The target is a bacterial glutaredoxin.

Target sequence: MPETADTKVIVYTTPTCPDCRALKAWLDARGVPFEERDLSDQTVMEEAKARTGVRVAPITLVGEKVFYGTFPSQKPGLAEALGLSKAA

Starting minibinder sequence: PKEEKIEEIADKIAKKVLKEAKKKGLPPDDAIELALEIVNSEPVEEVLDEDERNNEEAQNMAKNYIMDRVLDAIKKEMKKAS

Predicted structure:
């Protein structure tokens, strides 16, 4: 269930990614539903590259916004985009 | 990677994170960041076979297994506290 009626969250992850694990756990802890897509799947990798220009997990889509980089570097922007900035 | 050693390290890290979270009153998302920081700084050589120790992907896989177990333990403990 999205935080807003039409906001969809997609997370591109890999199996060997501690930052991806942290990001997913954080979204779960904040009650944010998301769809996970595995970059080890070639079709998913091509999709992520085409949509974002980025091939390095984690990559988070919040509606039309794209976030990438380490979990700590993404967190402030994600919190704002998801309406979570006042609650840590 | 040595599964029993991974679980031992993950349990140690989870206890450390939960102790610090209670001491400082950290919310769940701050505990997750602390866990990530500790896992990333953890030497994983002792959980790797000799031929894996210089393999960056093997090191990341070990850290990922540790992180999964740490996060699961933290999630369970914070569920009890809520």
């Amino acid at each position: 269930m999205p935080e807003t009626a039409d906001t969809k969250v997609i997370v591109y992850t890999t199996p060997t990614c501690p930052d991806c694990r942290a990001l997913k756990a954080w979204l779960d802890a904040r009650g944010v539903p998301f769809e996970e897509r595995d970059l080890s799947d070639q079709t998913v990798m091509e999709e992520a590259k085409a949509r974002t220009g980025v091939r390095v997990a984690p990559i988070t889509l919040v509606g039309e916004k794209v976030f990438y980089g380490t979990f700590p570097s993404q967190k402030p922007g994600l919190a704002e985009a998801l309406g979570l900035s006042k609650a840590a | 990677p040595k599964e029993e050693k991974i679980e031992e390290i993950a349990d140690k890290i989870a206890k450390k994170v939960l102790k610090e979270a209670k001491k400082k009153g950290l919310p769940p998302d701050d505990a997750i960041e602390l866990a990530l920081e500790i896992v990333n700084s953890e030497p994983v050589e002792e959980v790797l076979d000799e031929d894996e120790r210089n393999n960056e992907e093997a090191q990341n896989m070990a850290k990922n297994y540790i992180m999964d177990r740490v996060l699961d333990a933290i999630k369970k403990e914070m569920k009890k506290a809520s």

All complexes described here are computer models, and the binding outcomes drawn from them are predictions rather than measurements.

Round 1 tests P27->S + I38->M + N64->A. Binder P27 and I38 make no lasting target contact, while N64, in helix 3, hydrogen-bonds to target R21 and the backbone of P15 and C17, and lies against T16 and R21. The combination strengthens predicted binding and becomes the working design. A64 keeps only T16, binder M67 gains R21, and S27 and M38 make no contact. The hydrogen bonds appear dispensable, and a small residue may let the helix settle closer, although the three mutations cannot be separated.

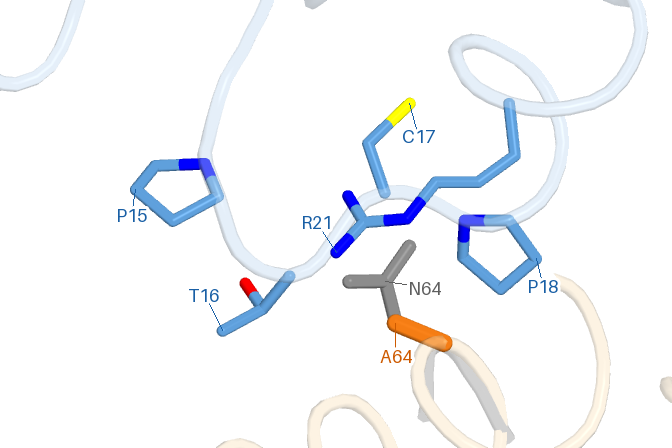
N64->A beside target P15, T16, C17, P18 and R21, with the old side chain gray, the new one orange and target residues blue. Here and below, any dashes link polar atoms that lie close in one sampled model; the description keeps to bonds found in a majority of the models.

Round 2 introduces P28->I + E37->K in helix 2, where neither original residue holds a target contact. The pair boosts predicted affinity and is carried forward. I28 now meets target A29, binder I32 reaches target F71, and K37 stays out of the interface. The added nonpolar contact plausibly helps, but the charge reversal may also contribute.

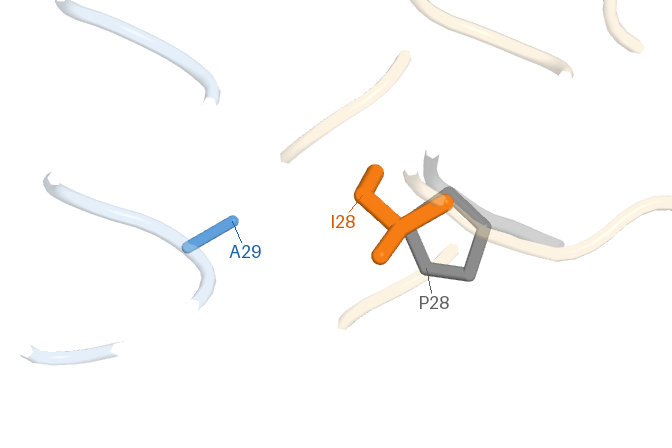
P28->I beside target A29.

Round 3 tries I32->V + E33->D + E57->D. Binder I32 nestles among target A22, A25, W26 and F71, E33 lies against F71 and forms a salt bridge with K75, and E57 touches T16. Modeled binding drops sharply, so the working design stands. V32 retains only A22, D33 keeps the salt bridge but loses the packing, and D57 only grazes T16. Binder D29 also loses target K75. Each mutation preserves chemistry while removing a carbon, which suggests that reach matters here.

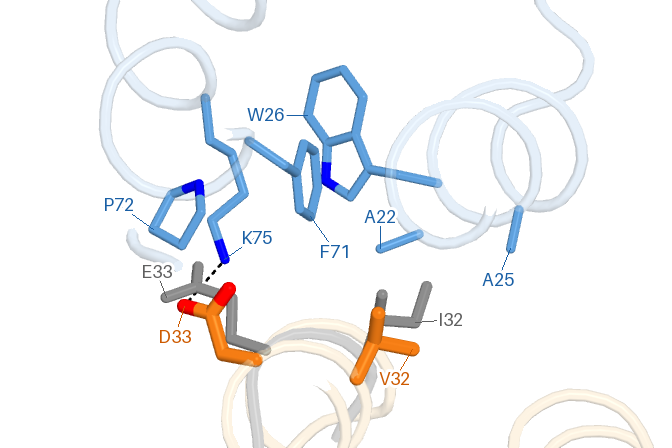
I32->V + E33->D near target A22, A25, W26, F71, P72 and K75.

Round 4 tests E33->Y + M61->L + A64->L. Binder E33 contacts target F71 and K75, M61 rests on P15 and T16, and A64 on T16 and R21. In the model, the set is strongly unfavorable to binding and is discarded. Y33 touches only P72, L61 loses P15, and L64 finds the same partners as alanine. Giving up the salt bridge to K75 is a likely cost, and extra bulk at 64 may add to it.

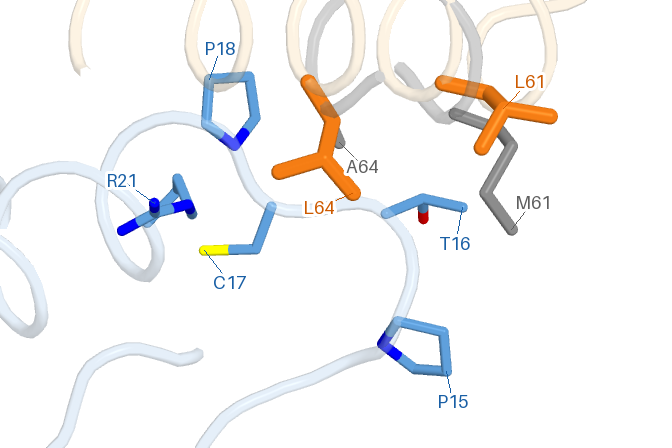
A64->L + M61->L near target P15, T16, C17, P18 and R21.

Round 5 makes D29->K + E33->W + L36->R in helix 2. Binder D29 hydrogen-bonds to target W26, touches A87 and forms salt bridges with R30 and K75. E33 also pairs with K75, and L36 sits among P18, D19, A22, F71 and P72. The predicted hold on the target is far looser, and the variant is dropped. No reliable bound arrangement emerges, so new contacts cannot be assigned. Removing both acids from a basic patch and putting arginine on a largely nonpolar one could each be responsible.

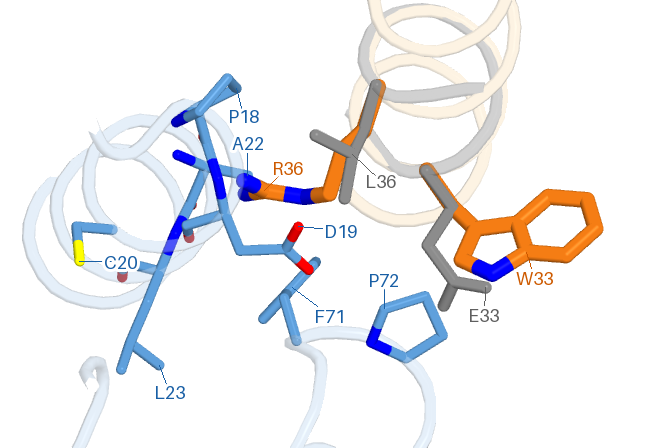
L36->R + E33->W, overlaid on the earlier design's pose, near target P18, D19, A22, F71 and P72.

Round 6 combines I32->V + N60->D. Binder I32 contacts target A22, A25, W26 and F71, and N60 touches T16. The binder is predicted to become much less sticky, and neither mutation is kept. D60 still touches T16, whereas V32 again holds only A22. Binder E33 slips off target F71 and M67 off R21, though binder N40 gains a hydrogen bond to target D19. The resemblance to round 3 suggests that valine underfills this site, although it is never tested alone.

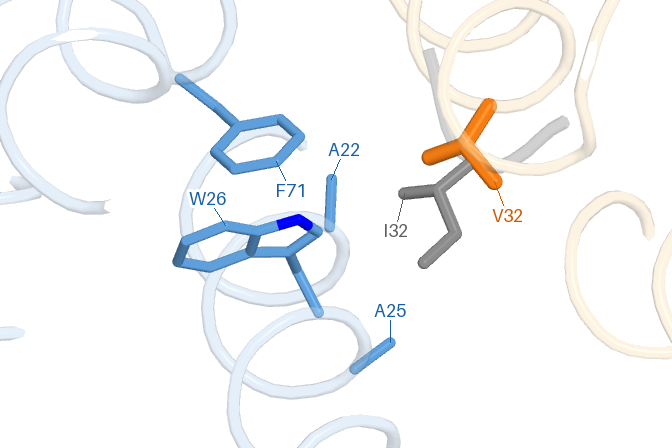
I32->V near target A22, A25, W26 and F71.

Round 7 tests K76->A + K80->R late in helix 3, where neither binder lysine engages the target. Predicted binding is essentially unchanged, and the working design stays as it is. The replacements make no contact either, as fits positions away from the interface.

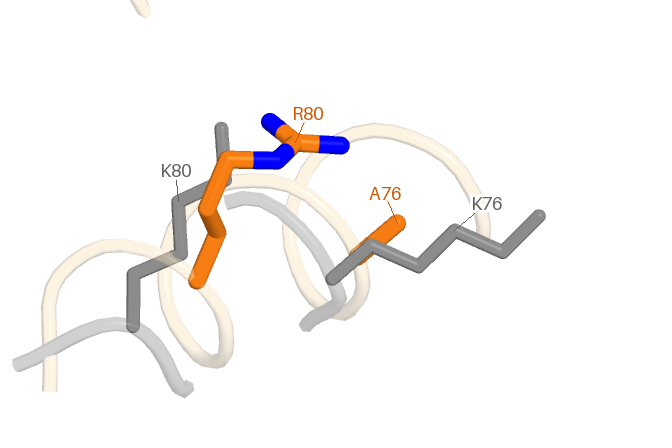
K76->A + K80->R, with no target residue close enough to draw.

Round 8 introduces E57->N + A64->R. Binder E57 touches target T16, and A64 touches T16 and R21. The pair compromises predicted affinity and is set aside. N57 only brushes T16, while R64 adds packing and a backbone hydrogen bond at target P15. As in round 1, hydrogen bonding at 64 does not track with a better result. Arginine may be too bulky, and its charge may sit poorly beside target R21.

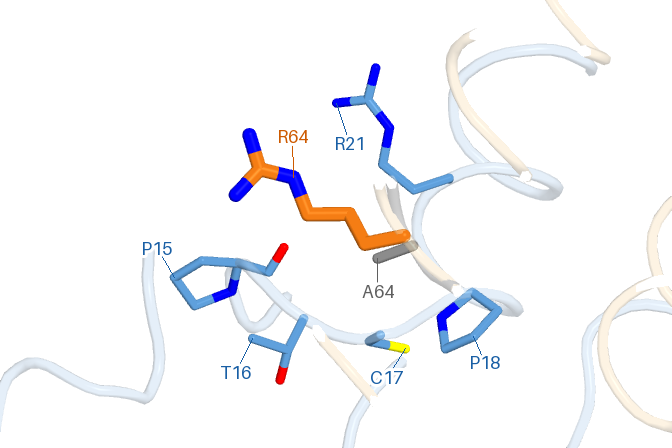
A64->R near target P15, T16, C17, P18 and R21.

Round 9 tries L36->W + N40->E + L71->M. Binder L36 occupies the patch formed by target P18, D19, A22, F71 and P72, N40 skims P18 and D19, and L71 rests on R21 and A25. Modeled binding falls steeply, and the mutations are rejected. The model cannot place this binder with confidence. Tryptophan may overfill the leucine site, and E40 may be repelled by target D19.

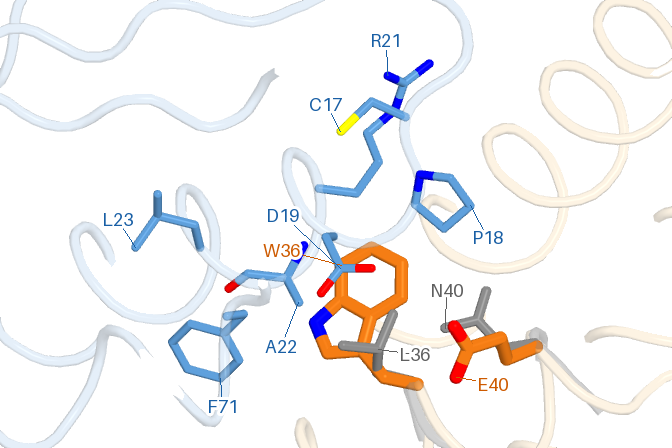
L36->W + N40->E, overlaid on the earlier design's pose, near target P18, D19, A22 and F71.

Round 10 tests A31->T + A62->V + Y65->L, at helix 2 and helix 3 positions with no persistent target contact. The set appears favorable to predicted binding and joins the working design. The new residues do not touch the target either, so contacts do not explain the gain. A change in the binder's own packing is one possibility.

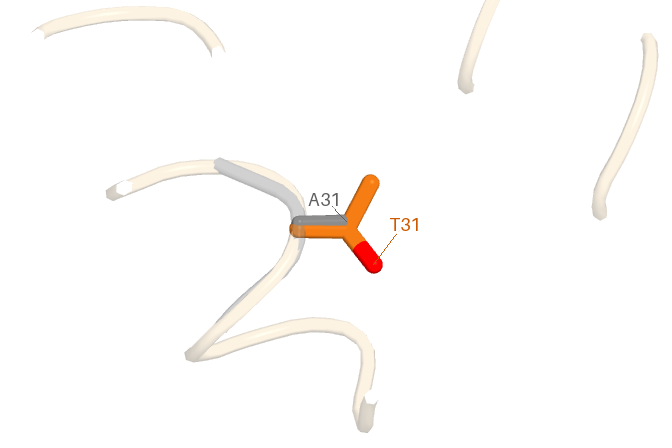
A31->T, with no target residue close enough to draw.

Round 11 makes D29->Q + L36->E + M61->L. Binder D29 engages target W26, R30 and K75, L36 fills its patch beside D19 and F71, and M61 lies on P15 and T16. The computed hold is much looser, and the working design is retained. No dependable complex is obtained. Glutamine cannot form the salt bridges of D29, and E36 would bring an acid into nonpolar surroundings next to target D19, so either could be disruptive.

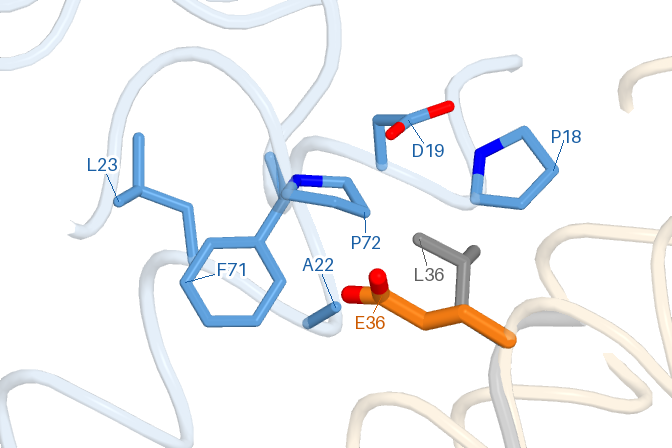
L36->E, overlaid on the earlier design's pose, near target P18, D19, A22, F71 and P72.

Round 12 combines D29->E + N60->W. Binder D29 hydrogen-bonds to target W26 and pairs with R30 and K75, while N60 touches T16. The binder is predicted to be less sticky, and the pair is not adopted. E29 keeps the salt bridge to R30 but loses the one to K75 and the hydrogen bond to W26. W60 gains target P18, while binder I32 loses F71. The longer acid probably fits its partners less well, though the tryptophan's effect is not isolated.

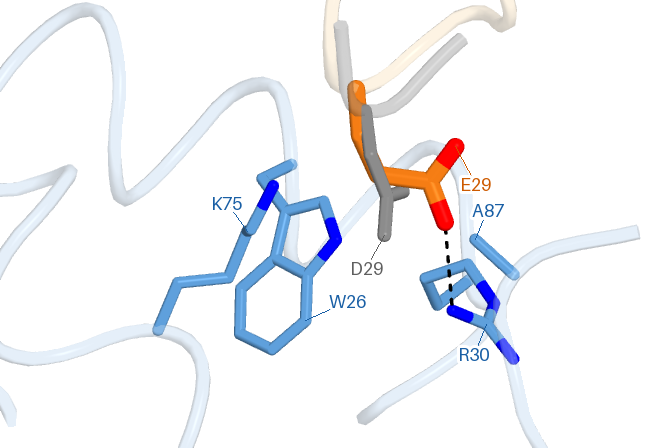
D29->E near target W26, R30, K75 and A87.

Round 13 tests I32->L + A64->W. Binder I32 contacts target A22, A25, W26 and F71, and A64 contacts T16, P18 and R21. The mutations weaken predicted binding and are discarded. L32 keeps A25 and W26 but misses A22 and F71. W64 adds P15 and C17 but loses P18, and binder D68 no longer lies against target R21. Isoleucine's shape seems to matter as well as its size, and tryptophan may crowd helix 3 against the target loop.

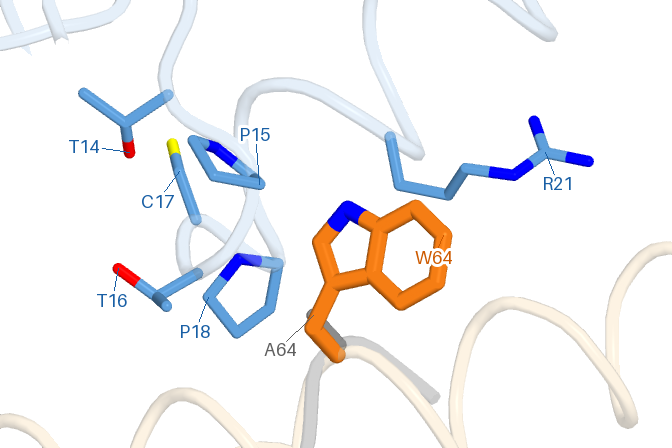
I32->L + A64->W is shown at position 64, near target P15, T16, C17, P18 and R21.

Round 14 introduces A64->Q + M67->Y. Binder A64 lies against target T16, P18 and R21, and M67, a helical turn away, against R21 and A22. The pair severely compromises predicted affinity and is dropped. The binding mode becomes too uncertain to assign contacts. Enlarging both residues on this helical face may prevent a close approach.

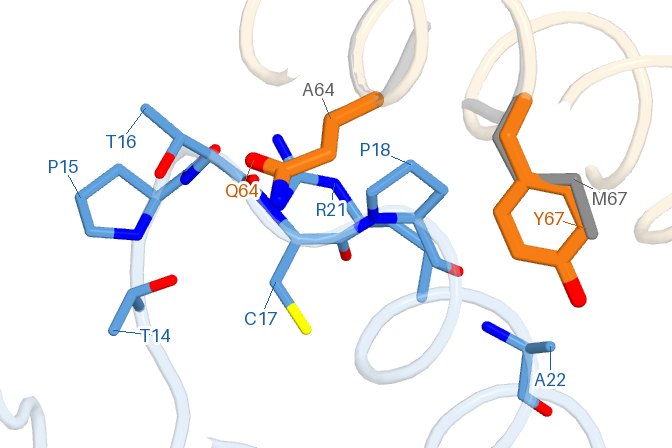
A64->Q + M67->Y, overlaid on the earlier design's pose, near target T16, P18, R21 and A22.

Round 15 tries A10->G + V47->A, in helix 1 and a binder loop, neither in regular contact with the target. Modeled binding rises, and both mutations enter the working design. The new residues remain outside the interface, although binder S27 now touches target A87. The effect is presumably indirect, and the contacts do little to explain it.

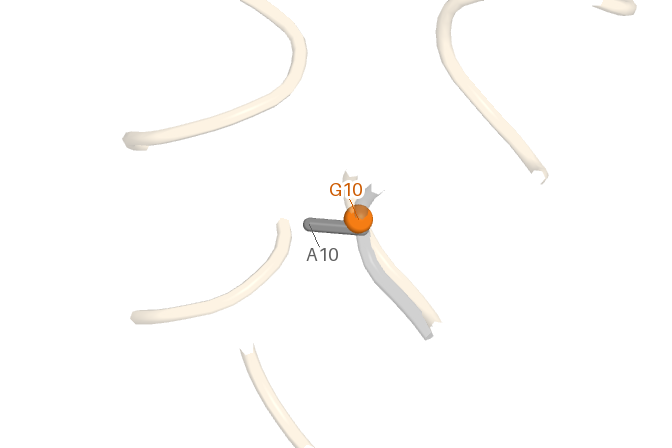
A10->G, with no target residue close enough to draw.

Round 16 tests D29->E + N40->A + E57->F. Binder D29 engages target W26, R30, K75 and A87, N40 grazes P18 and D19, and E57 grazes T16. The set is predicted to be highly unfavorable to binding and is not kept. E29 still pairs with R30 and touches K75, but loses W26, A87 and the K75 salt bridge. A40 makes no contact, F57 settles on T16, and binder I32 again loses target F71. The losses shared with round 12 point toward glutamate at 29 as a likely contributor.

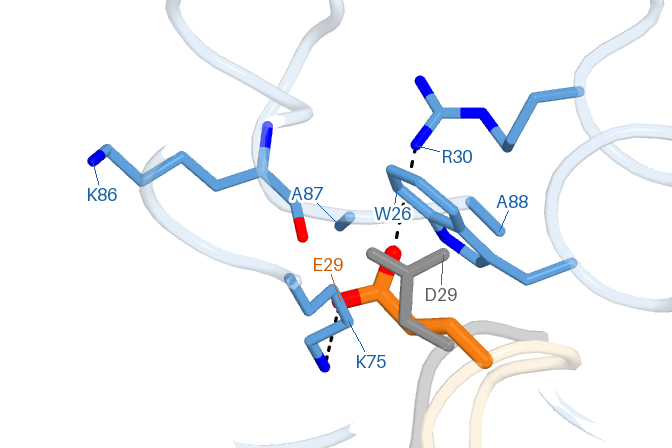
D29->E near target W26, R30, K75 and A87.

The best design overall is the working design from round 15, carrying the mutations of rounds 1, 2, 10 and 15. It has a confidently modeled interface and is predicted to bind far better than the starting design.

Final sequence: PKEEKIEEIGDKIAKKVLKEAKKKGLSIDDTIELALKMVNSEPVEEALDEDERNNEEAQNMVKALIMDRVLDAIKKEMKKAS

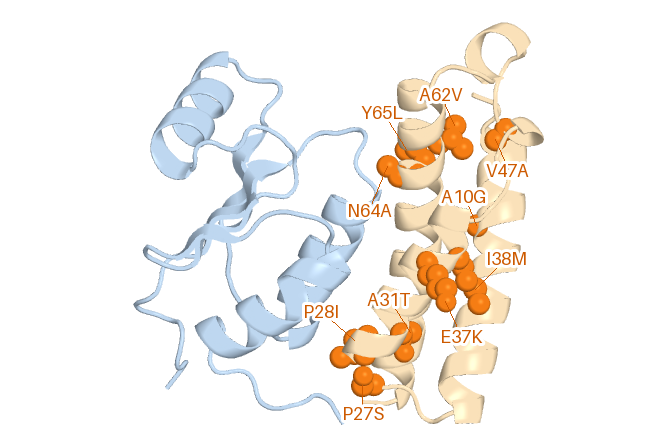
The final complex, with the target pale blue, the binder pale orange and side chains that differ from the start as orange spheres.

The predictions favor a binder that keeps its helix 2 anchors, with the caveat that every mutation is tested alongside others. Position 29 suits a short acid, aspartate, serving target W26, R30 and K75, and position 33 suits glutamate, which reaches both F71 and K75. Isoleucine at 32 and leucine at 36 cover the largely nonpolar surface around target P18, A22, A25, W26, F71 and P72, with I28 touching target A29 at the edge. On helix 3, the models prefer alanine at 64, facing target T16, P18 and R21, and retain M61 on T16, M67 and L71 along the target helix, and D68 paired with R21. They disfavor variants that lengthen or remove the acid at 29, replace the glutamate at 33, shrink or reshape 32, put charge or a large ring at 36, or enlarge 64. The predicted gains come mostly with changes around and away from these anchors.